Student: The target is methylated-DNA--[protein]-cysteine S-methyltransferase from Desulfovibrionaceae.

Target sequence: MTTSSEWVRGGRFGLRLDWRDGLVRHIGTAWAEDVREDAPLSAAAMELKAALLRYEARQAPDWPDLPFDFSGMSEFQKAAIEELRRIPPGTTRTYGQMAALLGRPKGAQAVGRAMGANPFPILYPCHRVVGSGGAMTGFSASGGIAMKKALLRLEGAEQGLLPGLE

Starting minibinder: MTERELLIEIFKIMKKAEDYLFEQGNKLMDEPDDELTPEQKEFEDFFYDVIQIKDAIAAKLRQ

The two are predicted to dock like this:
Amino acid sequence: MTTSSEWVRGGRFGLRLDWRDGLVRHIGTAWAEDVREDAPLSAAAMELKAALLRYEARQAPDWPDLPFDFSGMSEFQKAAIEELRRIPPGTTRTYGQMAALLGRPKGAQAVGRAMGANPFPILYPCHRVVGSGGAMTGFSASGGIAMKKALLRLEGAEQGLLPGLE
Amino acid sequence: MTERELLIEIFKIMKKAEDYLFEQGNKLMDEPDDELTPEQKEFEDFFYDVIQIKDAIAAKLRQ
């Protein structure tokens, strides 16, 4: 069993690749000011940094095709994570909408748990799943709700909040 | 208090209820791929109803 980690730093955000046996088992997130970038970076980490910089510049990021490790996920979590990739930047889904798409219309709580357990935030964009009325609840990244808001603002998706309700 | 102001306050309560029930579900709902117990089904039904009412209020507030 071989493990390693490498941080890349953009202008606003940092991403950490957590490797195990040649697969990415987790993506960590942080604010850029809290990140010391590793050197040298793997080829995958260099591609991820380039994508992060494009993303921050509001260009199509073209996230690299990383060898994600999905072992240990339930079938439901795998389906929920894959459905995240169908949410365009600048748009959102509610937990209930996700539940219906996954064939469990009463399963919003299960969706929320799957989003909180998402090991690959940003690349599998759980930040685009929000509560009804645009509520900002739950986020698996270390930056919490503040980072979720920042990601949605960057993508142009902060519209739709009810007046006086934040 | 106007009717709109009342709906806003009810929405705030429903939002807190949703957050509370989500956390209670973390304790009650184990793996989502397992068959649900009667208690877990009752929880899912109740949580669903809370969400449906909250969504209806939100739609009303948006006009």
């Amino acid at each position: 069993m071989t493990t390693s980690s490498e941080w890349v730093r953009g202008g606003r955000f940092g991403l950490r690749l957590d490797w195990r046996d040649g697969l990415v088992r987790h993506i960590g997130t942080a604010w850029a000011e809290d990140v010391r970038e590793d050197a040298p970076l793997s080829a995958a980490a260099m591609e991820l940094k380039a994508a992060l910089l494009r993303y921050e510049a509001r260009q199509a990021p073209d996230w690299p095709d990383l060898p994600f490790d999905f072992s240990g996920m339930s079938e439901f979590q795998k389906a929920a994570i894959e459905e995240l990739r169908r949410i365009p930047p600048g748009t959102t889904r509610t937990y209930g909408q996700m539940a219906a798409l996954l064939g469990r219309p009463k399963g919003a709580q299960a969706v929320g748990r799957a989003m909180g357990a998402n090991p690959f935030p940003i690349l599998y964009p759980c930040h685009r799943v929000v509560g009804s009325g645009g509520a900002m609840t739950g986020f698996s990244a270390s930056g919490g709700i503040a980072m979720k808001k920042a990601l949605l603002r960057l993508e142009g998706a902060e519209q739709g909040l009810l007046p006086g309700l934040e | 208090m106007t009717e709109r102001e009342l709906l806003i306050e009810i929405f705030k309560i429903m939002k807190k209820a949703e957050d509370y029930l989500f956390e209670q579900g973390n304790k009650l709902m184990d793996e989502p791929d397992d068959e649900l117990t009667p208690e877990q089904k009752e929880f899912e039904d109740f949580f669903y109803d809370v969400i449906q009412i909250k969504d209806a209020i939100a739609a009303k507030l948006r006009q």

Tutor: Every structure and outcome here is predicted, and none comes from measurement.

Student: I need a binder at least as good as the start. Does L61Y clear that bar?

Tutor: No, it is predicted to fall far short. Binder L61, in helix 2, rests against target L162, and with tyrosine there the binder cannot be placed reliably. A larger, polar-tipped ring may fit this leucine contact poorly. The start remains the current lead.

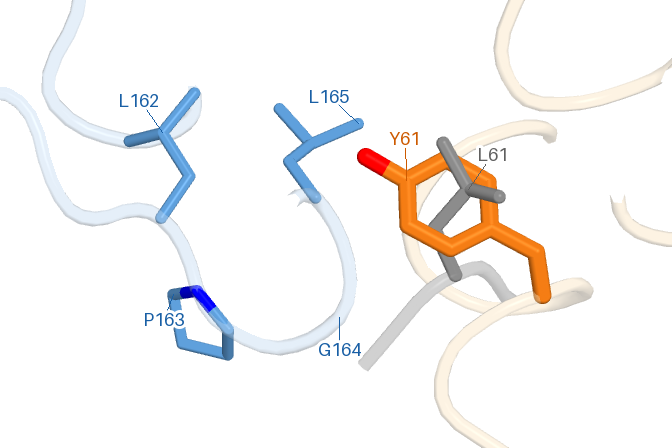
L61Y near target L162 and L165, with the old side chain gray, the new one orange and target residues blue. These views use one predicted model apiece and draw its polar contacts as dashes; some don't hold up in repeat predictions, and the text doesn't count them.

Student: Does K54T/D55E improve recognition of the target?

Tutor: Yes, predicted recognition improves greatly. Binder T54 still touches target S132 but gives up lysine's hydrogen bond to its backbone. Binder E55 trades aspartate's bond to S132 for one to the target's G133 backbone, perhaps through its longer reach. Elsewhere, binder E18 gains a hydrogen bond to S132, while binder F11 and P32 meet target G133 and A110, respectively. Neither swap can take sole credit, and both carry forward in the current lead.

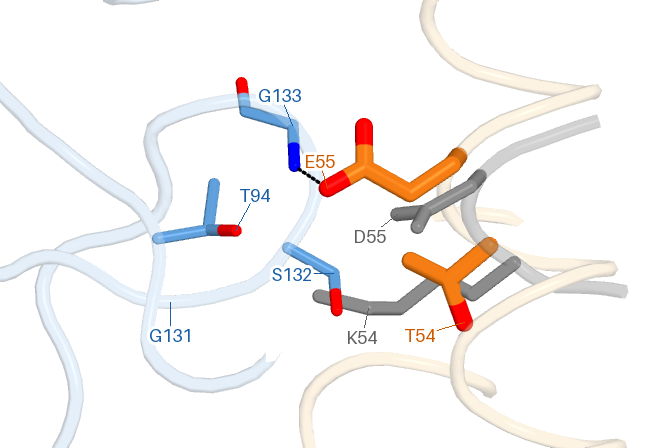
K54T/D55E beside target S132 and G133.

Student: So if I introduce E55N/R62Y, does binding go down?

Tutor: Yes, predicted binding drops sharply, and no dependable complex emerges. In the current lead, binder E55 and R62 both hydrogen-bond to the target's G133 backbone, and R62 also reaches target G160 and L162. Disturbing that network could explain the drop, though either swap might be responsible.

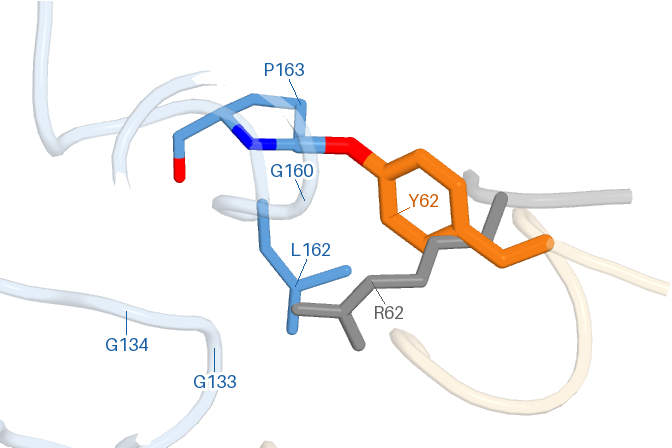
R62Y near target G133, G160 and L162.

Student: Is N26Q a favorable change for binding?

Tutor: No, it is predicted to be unfavorable. Binder N26, in helix 1, hydrogen-bonds to target Q109. Glutamine loses that bond while keeping the backbone bond to target R113. The amide group is the same, so the extra methylene probably puts it out of position.

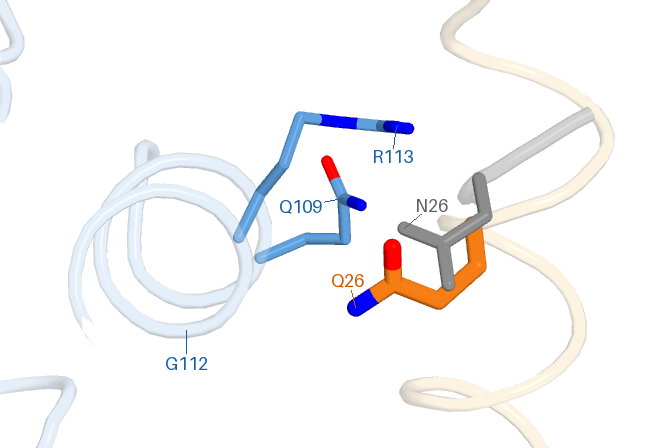
N26Q beside target Q109 and R113.

Student: Is the F47Y mutant predicted to bind more strongly?

Tutor: No, it is expected to bind more weakly. Either ring, on binder helix 2, lies against target A108 and Q109, so the local contacts don't explain the result. Elsewhere, binder N26 loses its backbone bond to target R113.

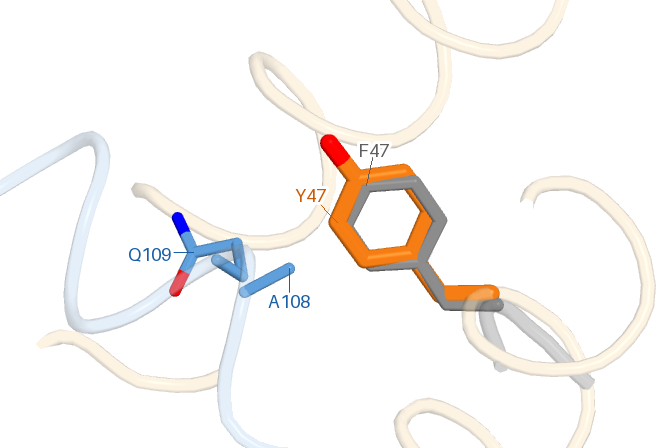
F47Y beside target A108 and Q109.

Student: Does I8A/F11D at least match the current lead?

Tutor: No, it falls far short in the predictions, with no trustworthy placement. On binder helix 1, I8 touches target L165, and F11 touches target G133, L162 and L165. Shrinking one and putting a charge on the other probably strips those leucines of their hydrophobic partners.

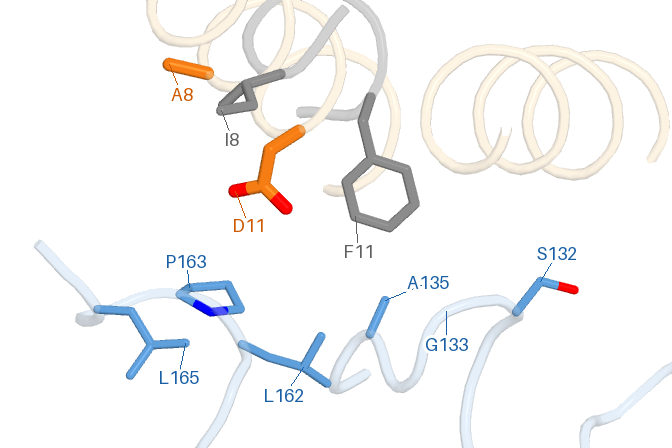
I8A/F11D near target G133, L162 and L165.

Student: Does E18K confer better recognition?

Tutor: No, computed recognition is far worse. Binder E18, in helix 1, hydrogen-bonds to target S132, whereas the mutant has no reliable bound arrangement. Lysine reverses the charge and its side chain cannot accept a hydrogen bond, which suggests this spot prefers an acceptor.

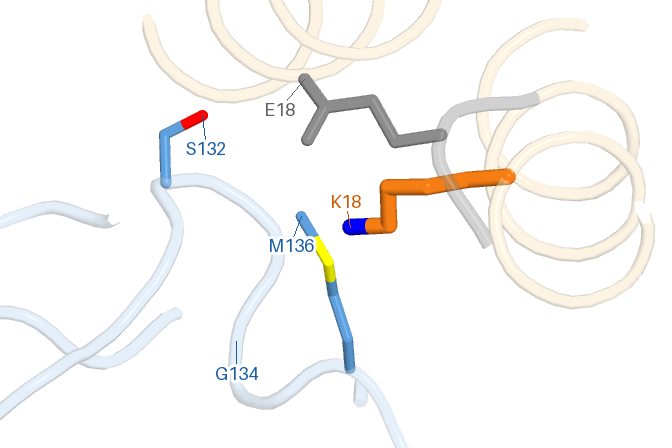
E18K near target S132, G134 and M136.

Student: If I introduce G25S/N26F, does binding drop?

Tutor: Yes, modelled binding drops steeply. Binder G25, in helix 1, only grazes target Q109 and R113. Serine presses against Q109, while binder F26 lies on target G112 and R113 but lacks asparagine's bond to Q109. Binder F22 and F43 also lose contact with Q109, so the added bulk seems to disrupt the cluster around it.

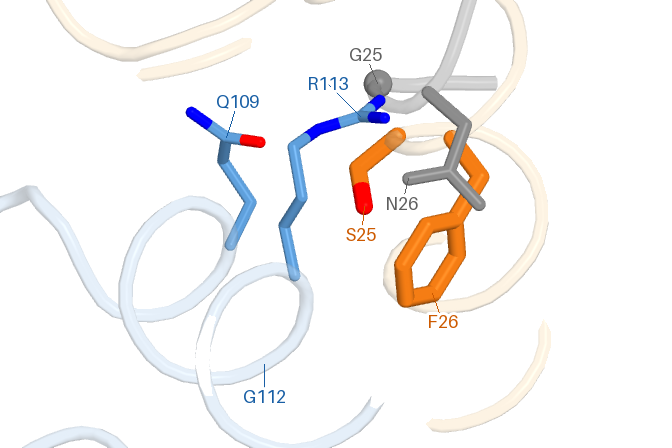
G25S/N26F beside target Q109, G112 and R113.

Student: Would you call D19Y/F43N favorable?

Tutor: No, the prediction is strongly unfavorable. On binder helix 1, Y19 settles against target T137, which aspartate hardly reaches. On helix 2, however, N43 loses phenylalanine's contact with target Q109, and binder F22 and N26 lose their hold on it too. Those losses plausibly outweigh the gain, though the swaps aren't separated.

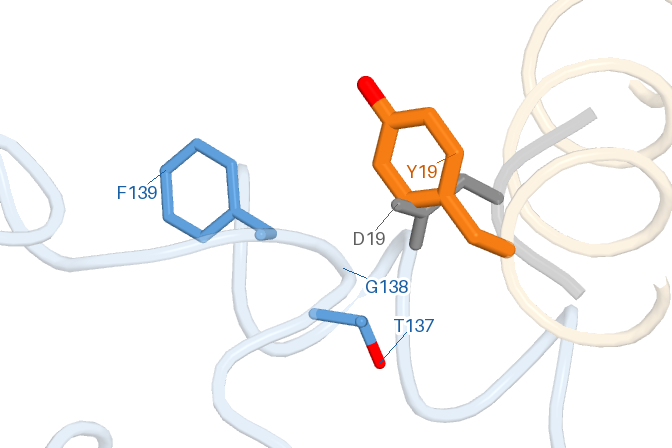
D19Y near target T137 and F139.

Student: Should the G25W mutant bind more strongly?

Tutor: No, it is predicted to bind far more weakly, and its placement is uncertain. Binder G25 sits close to target Q109 and R113 with no side chain to accommodate. Tryptophan probably has no room there.

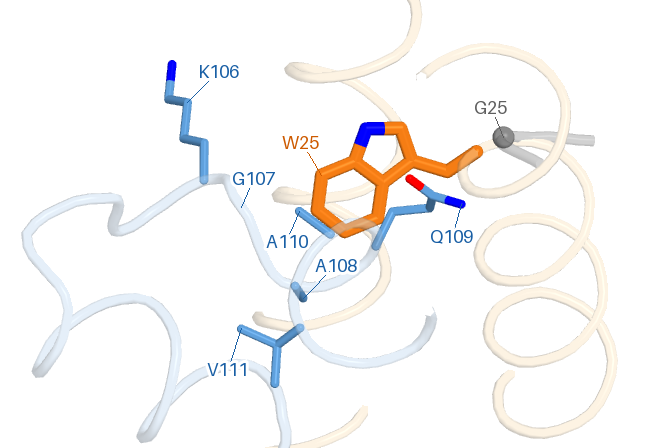
G25W laid onto the earlier design's pose, near target A108, Q109 and A110.

Student: Is E31L at least as good as the current lead?

Tutor: No, it is computed to be far worse. E31, in the binder's loop, hydrogen-bonds to target S74, while leucine finds no lasting contact. Binder F43 also comes away from target Q109. The swap seems to sacrifice a polar link without finding a hydrophobic partner.

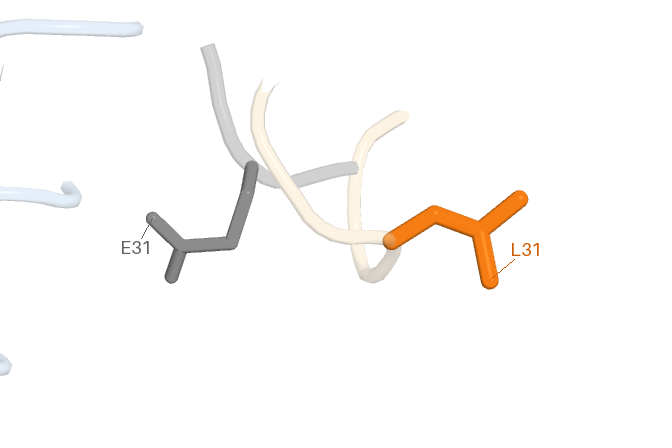
E31L with the old binder laid onto the new pose and no target residue close enough to draw.

Student: Does E55A improve recognition?

Tutor: No, predicted recognition worsens greatly. Alanine only brushes target S132 and loses glutamate's hydrogen bond to the target's G133 backbone. This single swap isolates binder E55, suggesting that its reach and carboxylate matter in the current lead.

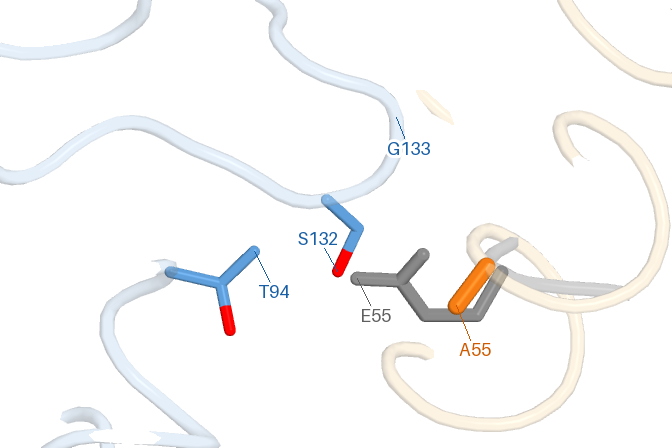
E55A near target T94, S132 and G133.

Student: And with F43M/I51W, does binding go down?

Tutor: Yes, expected binding falls a long way, leaving no convincing complex. On binder helix 2, F43 lies against target Q109, while I51 scarcely meets target A108 and S132. Losing the ring at 43, crowding at 51, or both could be responsible.

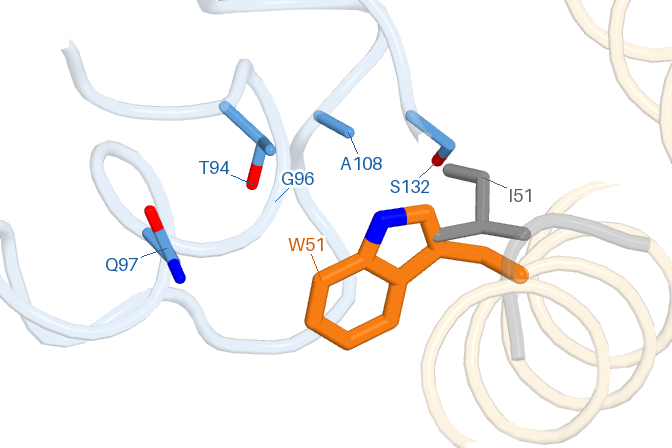
I51W near target T94, A108 and S132.

Student: Could you say whether F22V/P32D is favorable?

Tutor: It is predicted to be unfavorable. Binder F22, in helix 1, covers target Q109, G112 and F139, but valine just skims Q109. In the binder's loop, P32 nestles against target F76 and A110, whereas aspartate merely grazes target S74. Both swaps remove packing, which likely explains the decline.

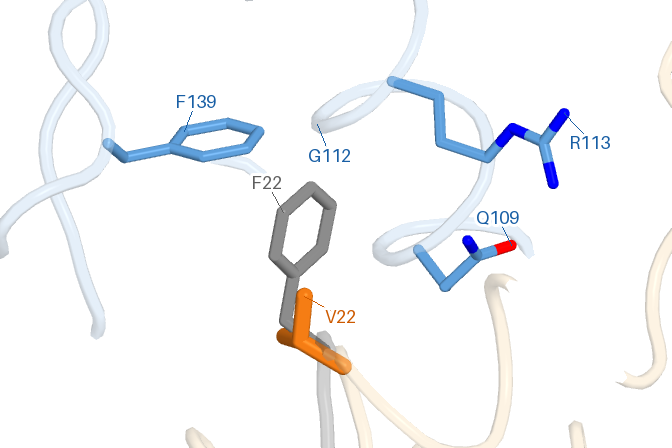
F22V near target Q109, G112 and F139.

Student: Is the T54H mutant predicted to bind more strongly?

Tutor: Yes, its predicted binding is stronger. Histidine, like threonine, touches target S132. Binder E18 gains packing against S132 and a hydrogen bond to its backbone, and binder F22 gains target Y95, though binder F47 loses target A108. The ring may fit this target loop better, but similar gains appear in poorer mutants, so the cause is uncertain. T54H carries forward into the current lead.

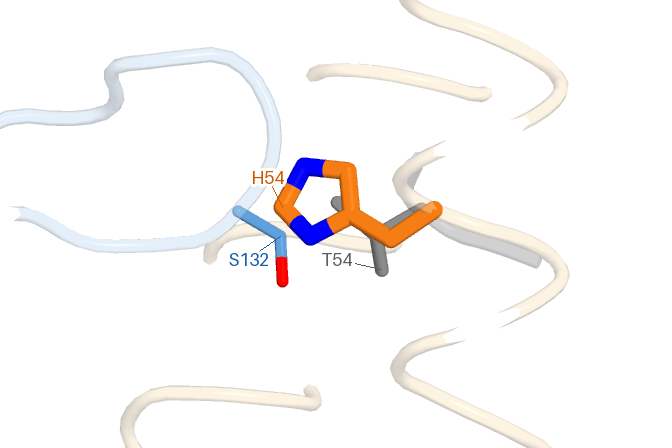
T54H beside target S132.

Student: Does G25N/E55R clear the bar set by the current lead?

Tutor: No, it is predicted to fall far short, with no reliable docked arrangement. In the current lead, the backbone of binder G25 hydrogen-bonds to target Q109, and binder E55 bonds to the target's G133 backbone. Asparagine may crowd the first site, and arginine's side chain cannot replace an acceptor at the second.

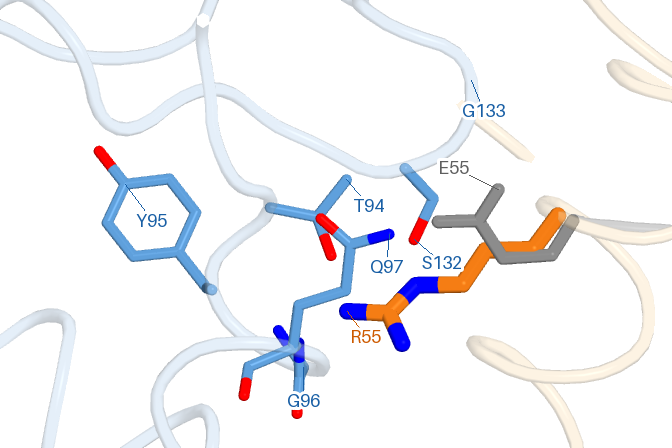
E55R laid onto the earlier design's pose, near target T94, S132 and G133.

Student: Which design ranks best overall?

Tutor: The one carrying K54H/D55E relative to the start, which it far surpasses in the predictions.

Final sequence: MTERELLIEIFKIMKKAEDYLFEQGNKLMDEPDDELTPEQKEFEDFFYDVIQIHEAIAAKLRQ

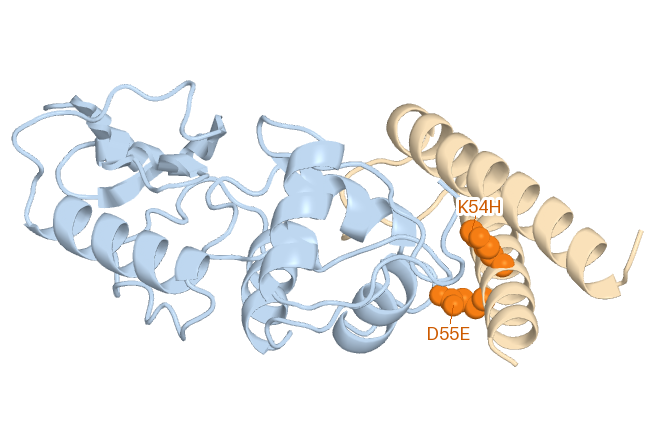
The whole final complex, with the target pale blue, the binder pale orange and the side chains changed by K54H/D55E as orange spheres.

Student: What does this target want from a binder?

Tutor: At the target's S132 and G133, the predictions favor polar partners: glutamates at binder positions 18 and 55, and histidine over threonine at 54. Around target Q109, they favor a close fit from binder G25, the short amide of N26, and phenylalanines at 22, 43 and 47. Target L162 and L165 pair with hydrophobic binder residues I8, F11 and L61.

In the binder's loop, the predictions favor keeping E31 and probably P32. Binder E44 and D45 form modelled salt bridges with target R104 and K106, though no mutant tests them. Preferences at binder positions 8, 11, 22, 32 and 43 rest on paired swaps, so they are less certain.

The predictions argue against bulk at binder position 25, losing the acids at 18, 31 or 55, lengthening N26, and tyrosine at 47 or 61. They also disfavor swaps that gain a new contact while loosening the cluster around target Q109.